# Editing a minibinder against a DNA methylase

Target, a DNA methylase: MSSGKGMGGHQSHASRTTTWLTPPAILRALGDFDLDPCGYPGWPTATRMICLPDDGLAADWAGRVWLNPPYGLAQWAWLAKLAAHGHGTALIFARTETRGFVNEVWGKADALFFLHGRIHFHRPGGERAQANAGAPSVLVAYGPQDVAVLAECSLAGTFIQLNRARRAAA

Starting binder: EDDDDDDDYYDNQFLRALVRLYKNGDEEGFASQFEDYKKDHPNSYFYYYSPETFKNSPLGRYLIRLVLERQ

Here is the predicted structure of the unmutated complex.
């Protein structure tokens, strides 16, 4: 299998679903959140939860936001709103070269925290996934409180504070 | 990593087709393509949208703009 596509090129463990739930240990390390606009019923992550079919992107956001957005191109709409909101933390895969990551993270975020190792997301039934996620994960902070939390948190990872003067685009 | 690329590929192809139909004013083609994608991807976040609600949603507006800016 020299091409790297695997069996038939259509097998994707994480690719078509956002049902992988935030590990509670990550949330415990980051403190309390006021709003999760992209939440899952029965898996508490914040004081206020907006879950499908209610549209968290259409809602007004207030307070400190936790964001575990749907994977794929849609995630960038969520990060764009988080960046404009200016107070919160997102958990996404570290696809650092993609246009969305360049625009919404490199171009707008205040800090990154690259988690060491691969995380084991939880399934909707609460059980831990048998395998870790297939890609590295990064926490993305918008706003000074969230930067400070990432800088001081107990998670195993590498903290990077961003200098926006070094961005390639406006 | 290959799985992530495959997902980006299919999402990109779908959105490019939708944007082309959107630009051409082909409302029937847009609706048909959108509904066909939902059938092939029943666990996607698009499931909760109709073609009309998607076009007018914050998500739909963002994704259409994103694809138009790539051209």
């Amino acid at each position: 299998m020299s091409s790297g596509k695997g069996m038939g090129g259509h097998q994707s463990h994480a690719s078509r679903t956002t049902t992988w739930l935030t590990p509670p240990a990550i949330l415990r390390a980051l403190g309390d959140f006021d709003l999760d606009p992209c939440g899952y019923p029965g898996w508490p992550t914040a004081t206020r939860m907006i879950c499908l079919p209610d549209d968290g992107l259409a809602a007004d956001w207030a307070g400190r936001v936790w964001l575990n957005p749907p994977y794929g191109l849609a995630q960038w709409a969520w990060l764009a709103k988080l960046a404009a909101h200016g107070h919160g933390t997102a958990l996404i895969f570290a696809r650092t070269e993609t246009r969305g990551f360049v625009n919404e993270v490199w171009g707008k975020a205040d800090a990154l925290f690259f988690l060491h190792g691969r995380i084991h997301f939880h399934r909707p039934g609460g059980e831990r996934a048998q395998a870790n996620a297939g890609a590295p994960s990064v926490l993305v902070a918008y706003g000074p409180q969230d930067v400070a939390v990432l800088a001081e948190c107990s998670l195993a990872g590498t903290f990077i504070q961003l200098n926006r003067a070094r961005r390639a685009a406006a | 990593e290959d799985d992530d690329d495959d997902d980006d590929y299919y999402d990109n192809q779908f959105l490019r087709a939708l944007v082309r139909l959107y630009k051409n004013g082909d409302e029937e083609g847009f609706a048909s393509q959108f509904e066909d994608y939902k059938k092939d991807h029943p666990n996607s976040y698009f499931y909760y949208y109709s073609p009309e609600t998607f076009k007018n949603s914050p998500l739909g507006r963002y994704l259409i703009r994103l694809v138009l800016e790539r051209q």

Nothing here is measured in a lab: every structure and every outcome is a computed prediction.

## Trial 1: His41Asn, Glu69Ala, Arg70Glu

Problem: What happens when a binder loop changes along with two charges on helix 4?

Solution: Predicted binding is about the same, so the start remains the incumbent. Glu70 rests against target Arg99 as Arg70 did, without the like charge. Asn41 only grazes target His13, and Ala69 makes no steady contact. The binder shifts and loses salt bridges to target Arg16 and Arg95, perhaps cancelling any benefit.

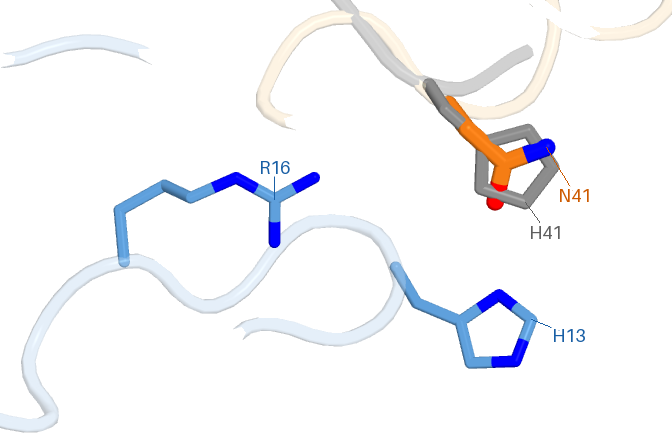
His41Asn near target His13 and Arg16, with the old side chain gray, the new one orange and target residues blue. The close-ups each come from a single predicted structure, whose polar contacts are dashed; only those that persist from model to model count as bonds in the text.

## Trial 2: Tyr62His, Leu66Ile, Arg70Leu

Problem: How do three replacements along helix 4 fare?

Solution: The design is far less likely to bind, by the model, and has no reliable placement. In the incumbent, Tyr62 lies on target Trp76, Ala77 and Ala80, while Leu66 and Arg70 touch target Arg99. The smaller, more polar histidine may cover that patch poorly, though any of the edits could be responsible.

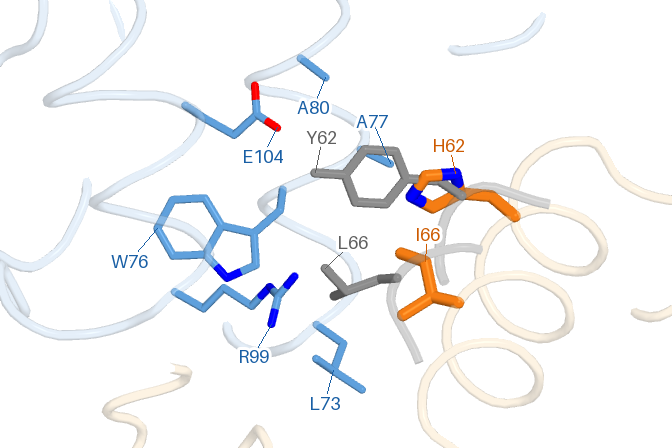
Tyr62His and Leu66Ile near target Trp76, Ala77, Ala80 and Arg99.

## Trial 3: His41Tyr, Leu59Met

Problem: What about a larger ring in the loop and a flexible side chain on helix 4?

Solution: This is a predicted loss, and the docking becomes uncertain. His41 has no steady contact, whereas Leu59 sits against target Leu57 and Ala74. Methionine is also hydrophobic, so shape may matter here.

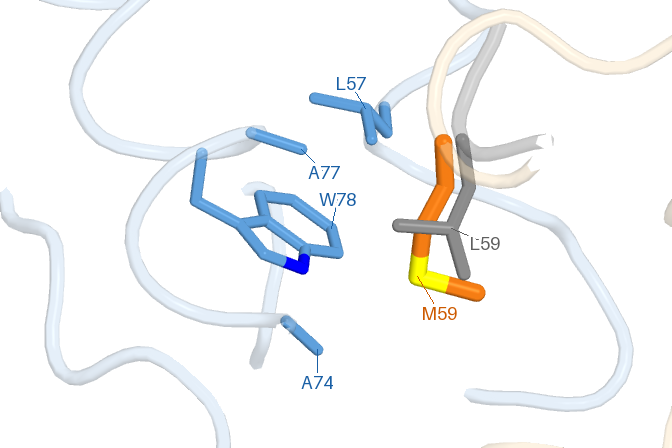
Leu59Met beside target Leu57 and Ala74.

## Trial 4: Glu1His, Asp8Glu, Asn43Glu

Problem: What follows from a new first residue and glutamates in helix 1 and a loop?

Solution: The modelled interaction gets stronger, making this the incumbent. Asp8 paired with target Arg95; the longer Glu8 instead lies against target Gly72 and Leu73 and hydrogen-bonds to Gln75. Glu43 forms a salt bridge with target Arg16, where Asn43 had no steady partner, while binder Asp7 loses its own. His1 stays free, so the glutamates are the likelier contributors.

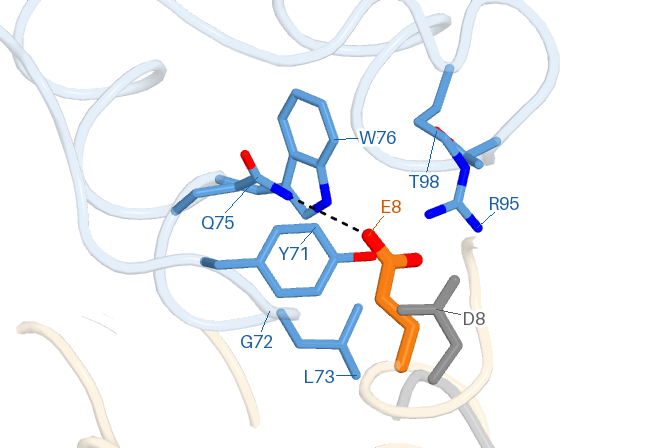
Asp8Glu among target Gly72, Leu73, Gln75 and Arg95.

## Trial 5: Leu59Asp, Arg70Val

Problem: What if helix 4 gains an acid and gives up an arginine?

Solution: A large predicted loss follows, with no dependable binding arrangement. Valine removes the like charge near target Arg99, but aspartate replaces the leucine touching target Leu57 and Ala74. Putting a charge on that nonpolar surface is plausibly the main cost.

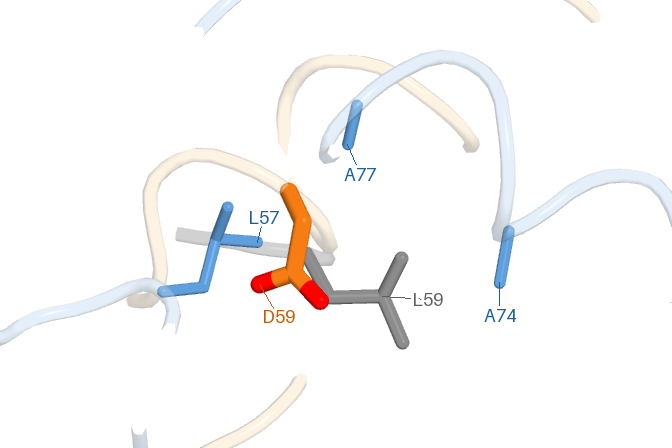
Leu59Asp beside target Leu57, Ala74 and Ala77.

## Trial 6: Asp5Ala, Tyr48Asn

Problem: How do smaller side chains in helix 1 and a loop affect the binder?

Solution: It becomes a better predicted binder, and both edits carry forward. Ala5 gives up the salt bridge to target Arg95, and Asn48 touches target Leu52 just as tyrosine did. The binder shifts, but these contacts do not explain the gain.

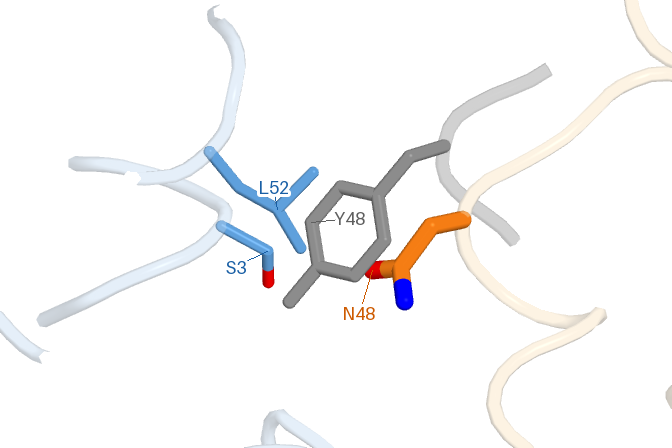
Tyr48Asn next to target Leu52.

## Trial 7: Asn12Trp, Tyr62Asn

Problem: What happens when helix 1 gains an aromatic ring and helix 4 loses one?

Solution: The modelled interaction gets much weaker. Trp12 keeps the contact with target Leu73 and adds Trp76 and Arg99. Asn62, however, only brushes target Ala77, losing tyrosine's broad packing and its hydrogen bonds to target Glu104 and the Trp76 backbone. The new ring apparently cannot replace the old one.

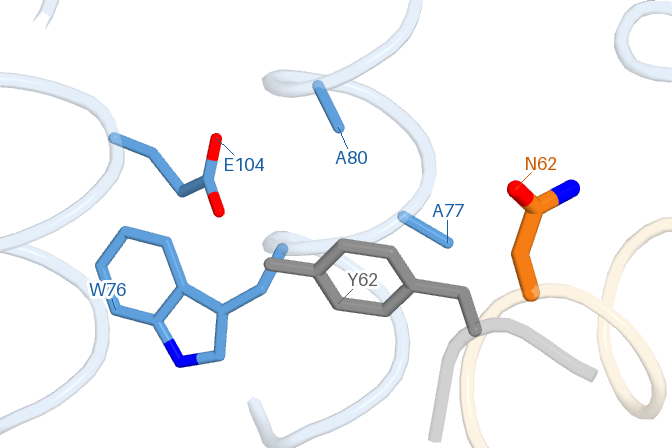
Tyr62Asn facing target Trp76, Ala77, Ala80 and Glu104.

## Trial 8: Glu8Arg, Leu59Ile

Problem: How does a charge reversal on helix 1 combine with a leucine isomer on helix 4?

Solution: The pair is expected to reduce affinity sharply, and no convincing complex emerges. The incumbent's Glu8 accepts hydrogen bonds from target Gln75 and Trp76, a role arginine's side chain cannot fill. Isoleucine branches closer to the backbone and may also fit target Leu57 and Ala74 less well.

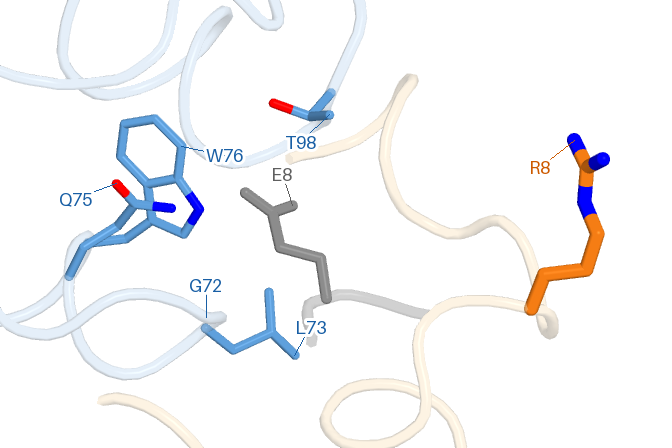
Glu8Arg, laid onto the incumbent's pose, near target Gln75 and Trp76.

## Trial 9: Asp6Ala, Glu8Lys

Problem: What if two acids on helix 1 become neutral and positive?

Solution: The result is a far poorer predicted binder. Ala6 drops a salt bridge with target Arg95, and Lys8 keeps none of glutamate's contacts. Binder Asp11 and Asn12 also let go of target Leu73. With arginines nearby, this part of the target seems to prefer an acid at binder position 8.

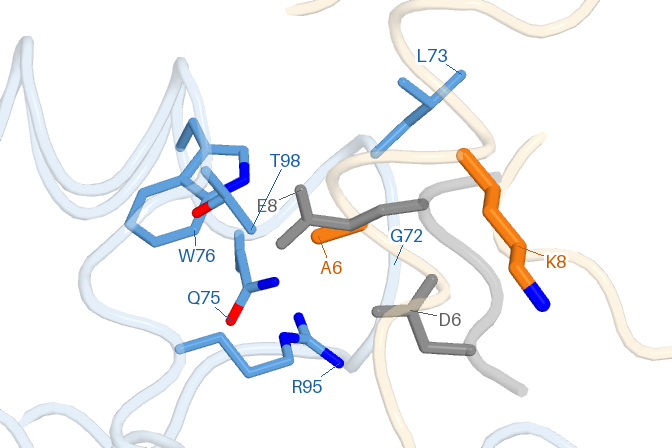
Glu8Lys and Asp6Ala near target Leu73, Gln75, Trp76 and Arg95.

## Trial 10: Glu43Asn, Tyr62Phe

Problem: What comes of restoring the loop's asparagine while removing a hydroxyl from helix 4?

Solution: By the model, binding is much less likely. Phe62 still covers target Trp76, Ala77 and Ala80, though without tyrosine's hydrogen bonds. Residue 43 trades contact with target Thr18 for a hydrogen bond to the target's His13 backbone, and helix 1 loses several contacts. The two edits cannot be separated here.

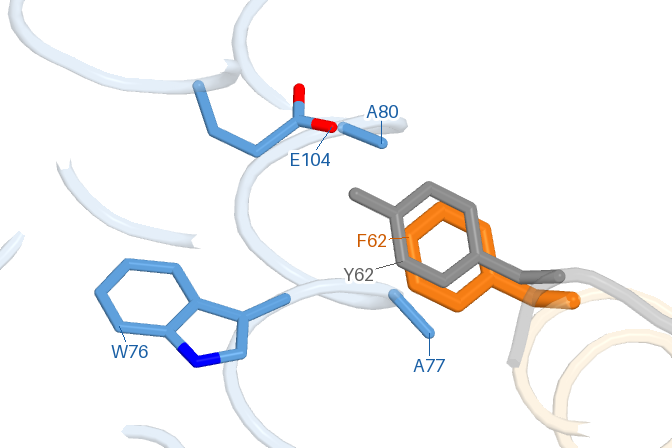
Tyr62Phe against target Trp76, Ala77 and Ala80, with Glu104 nearby.

## Trial 11: Asn12Arg, Tyr62Phe

Problem: How does the same phenylalanine fare alongside an arginine on helix 1?

Solution: This pairing brings a predicted gain and becomes the incumbent. Arg12 touches target Leu73 as asparagine did, and Phe62 again keeps the ring's packing. The hydroxyl is dispensable in this setting, suggesting that the previous loss involved Glu43Asn. The contacts leave the gain itself unexplained.

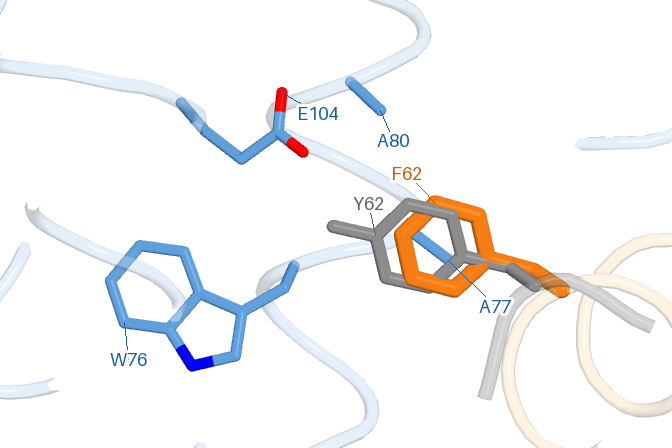
Tyr62Phe beside target Trp76, Ala77, Ala80 and Glu104.

## Trial 12: Ala5Gly, Tyr45Phe, Leu59Thr

Problem: What does trimming side chains in helix 1, a loop and helix 4 do?

Solution: Predicted binding weakens greatly, and the binder's placement is uncertain. Ala5 only skims target Arg95, but Tyr45 rests on target Pro70 and Ala74, next to the spot Leu59 covers. Small, polar threonine is a likely culprit, although glycine could also loosen helix 1.

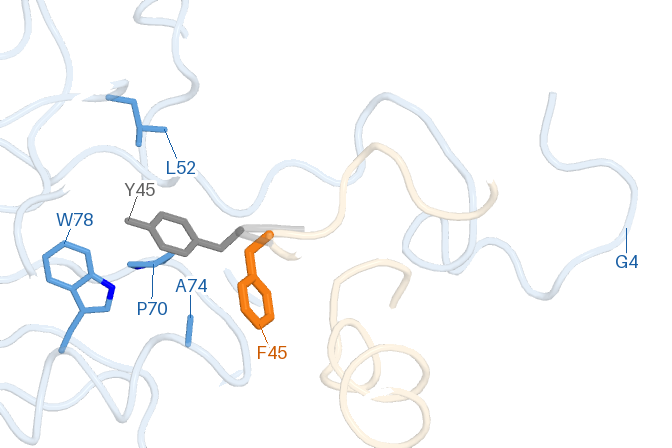
Tyr45Phe near target Pro70 and Ala74.

## Trial 13: Tyr47Val, Arg70Glu

Problem: How does the helix 4 charge reversal behave with a smaller loop residue?

Solution: These edits are expected to enhance affinity, and both join the incumbent. Glu70 replaces a like-charge encounter with a salt bridge to target Arg99, while residue 47 has no steady contact before or after. The bridge is a plausible cause: it is absent in trial 1, where the same edit accompanies no predicted change.

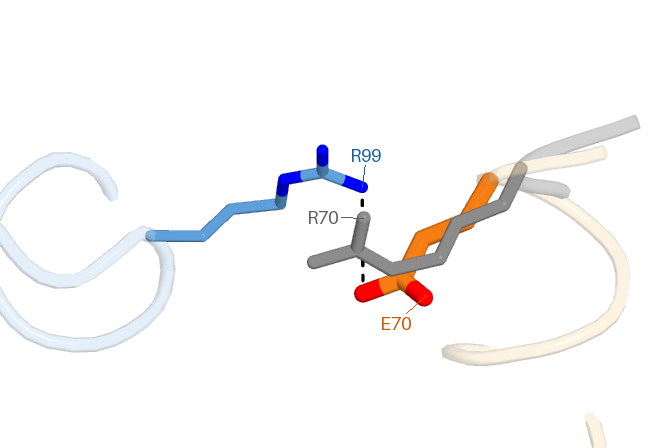
Arg70Glu next to target Arg99.

## Trial 14: Asp3Glu, Asp4Phe, Asp11Leu

Problem: What happens when helix 1 gets one longer acid and two hydrophobic residues?

Solution: The model predicts a large loss. Glu3 hardly reaches the target. Phe4 spreads over target Tyr71, Phe93, Arg95 and Ala135, but residue 4's backbone hydrogen bond to Arg95 disappears. Leu11 still touches target Leu73 yet cannot bond to its backbone as aspartate did. The extra packing seems not to repay the lost polar contacts.

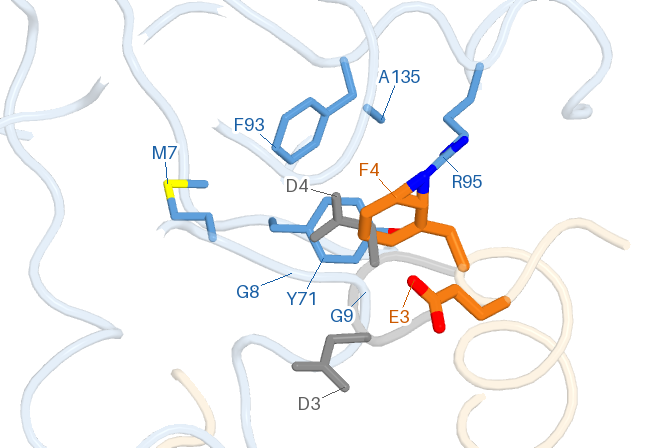
Asp4Phe and Asp3Glu near target Tyr71, Phe93, Arg95 and Ala135.

## Trial 15: Asp11Val, Glu43Gly

Problem: What if acids in helix 1 and the loop become valine and glycine?

Solution: The modelled interaction weakens. Val11, like leucine, loses the hydrogen bond to the target's Leu73 backbone. Glu43 lay along target Arg16 and Thr17 with a backbone hydrogen bond to Thr18, whereas glycine only brushes that loop. Either loss could account for the outcome.

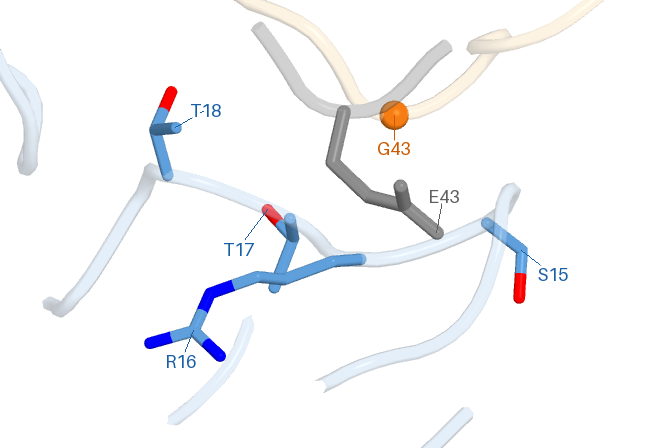
Glu43Gly along target Arg16, Thr17 and Thr18.

## Trial 16: Asp3Thr, Asp4Ser, Asp7Asn

Problem: How do neutral polar residues compare with three aspartates on helix 1?

Solution: Predicted binding is essentially unchanged, and the incumbent stays. Ser4 keeps a hydrogen bond to target Arg95, while positions 3 and 7 have little contact either way. Binder Glu43 loses its loop contacts as Glu8 and Tyr45 gain packing. These three charges appear dispensable.

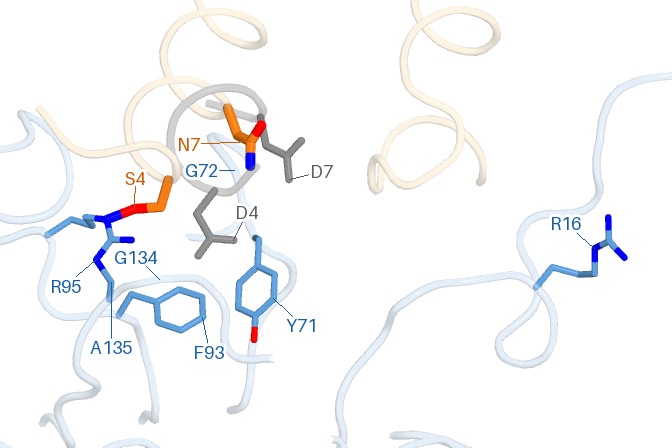
Asp4Ser and Asp7Asn near target Tyr71, Phe93 and Arg95.

## The resulting design

The best design comes from trial 13 and is a far better predicted binder than the start, with a confidently modelled interface. It carries Glu1His, Asp5Ala, Asp8Glu, Asn12Arg, Asn43Glu, Tyr47Val, Tyr48Asn, Tyr62Phe and Arg70Glu.

Final binder: HDDDADDEYYDRQFLRALVRLYKNGDEEGFASQFEDYKKDHPESYFVNYSPETFKNSPLGRFLIRLVLEEQ

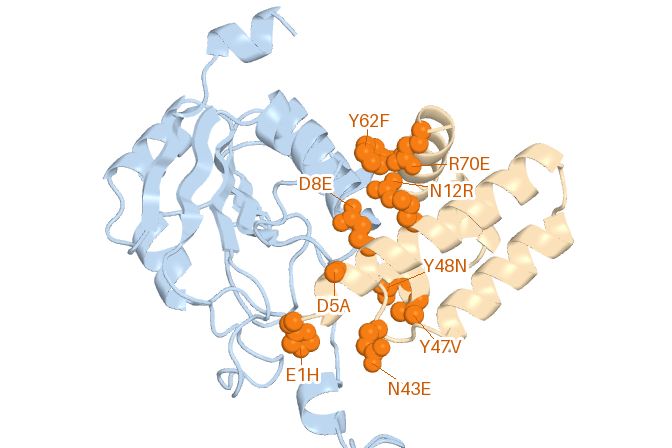
The final complex, with the target pale blue, the binder pale orange and side chains that differ from the start as orange spheres.

## What this target wants

Every trial combines edits, so preferences at single positions are inferences.

On binder helix 4, the predictions favor Leu59 against target Leu57 and Ala74, and phenylalanine or tyrosine at 62 over target Trp76, Ala77 and Ala80. Binder Leu63 and Leu66 add hydrophobic cover on target Leu73.

Around that core, they favor polar partners: binder Glu8 bonding to target Trp76, Asp11 to the target's Leu73 backbone, Glu43 along the target's Arg16 loop, and Glu70 paired with target Arg99. A small polar residue suits binder position 4, near target Arg95.

They argue against replacing binder Leu59, even conservatively, and against histidine or asparagine at 62, positive charge at 8, shorter neutral residues at 43, and hydrophobic side chains that give up the hydrogen bond at 11.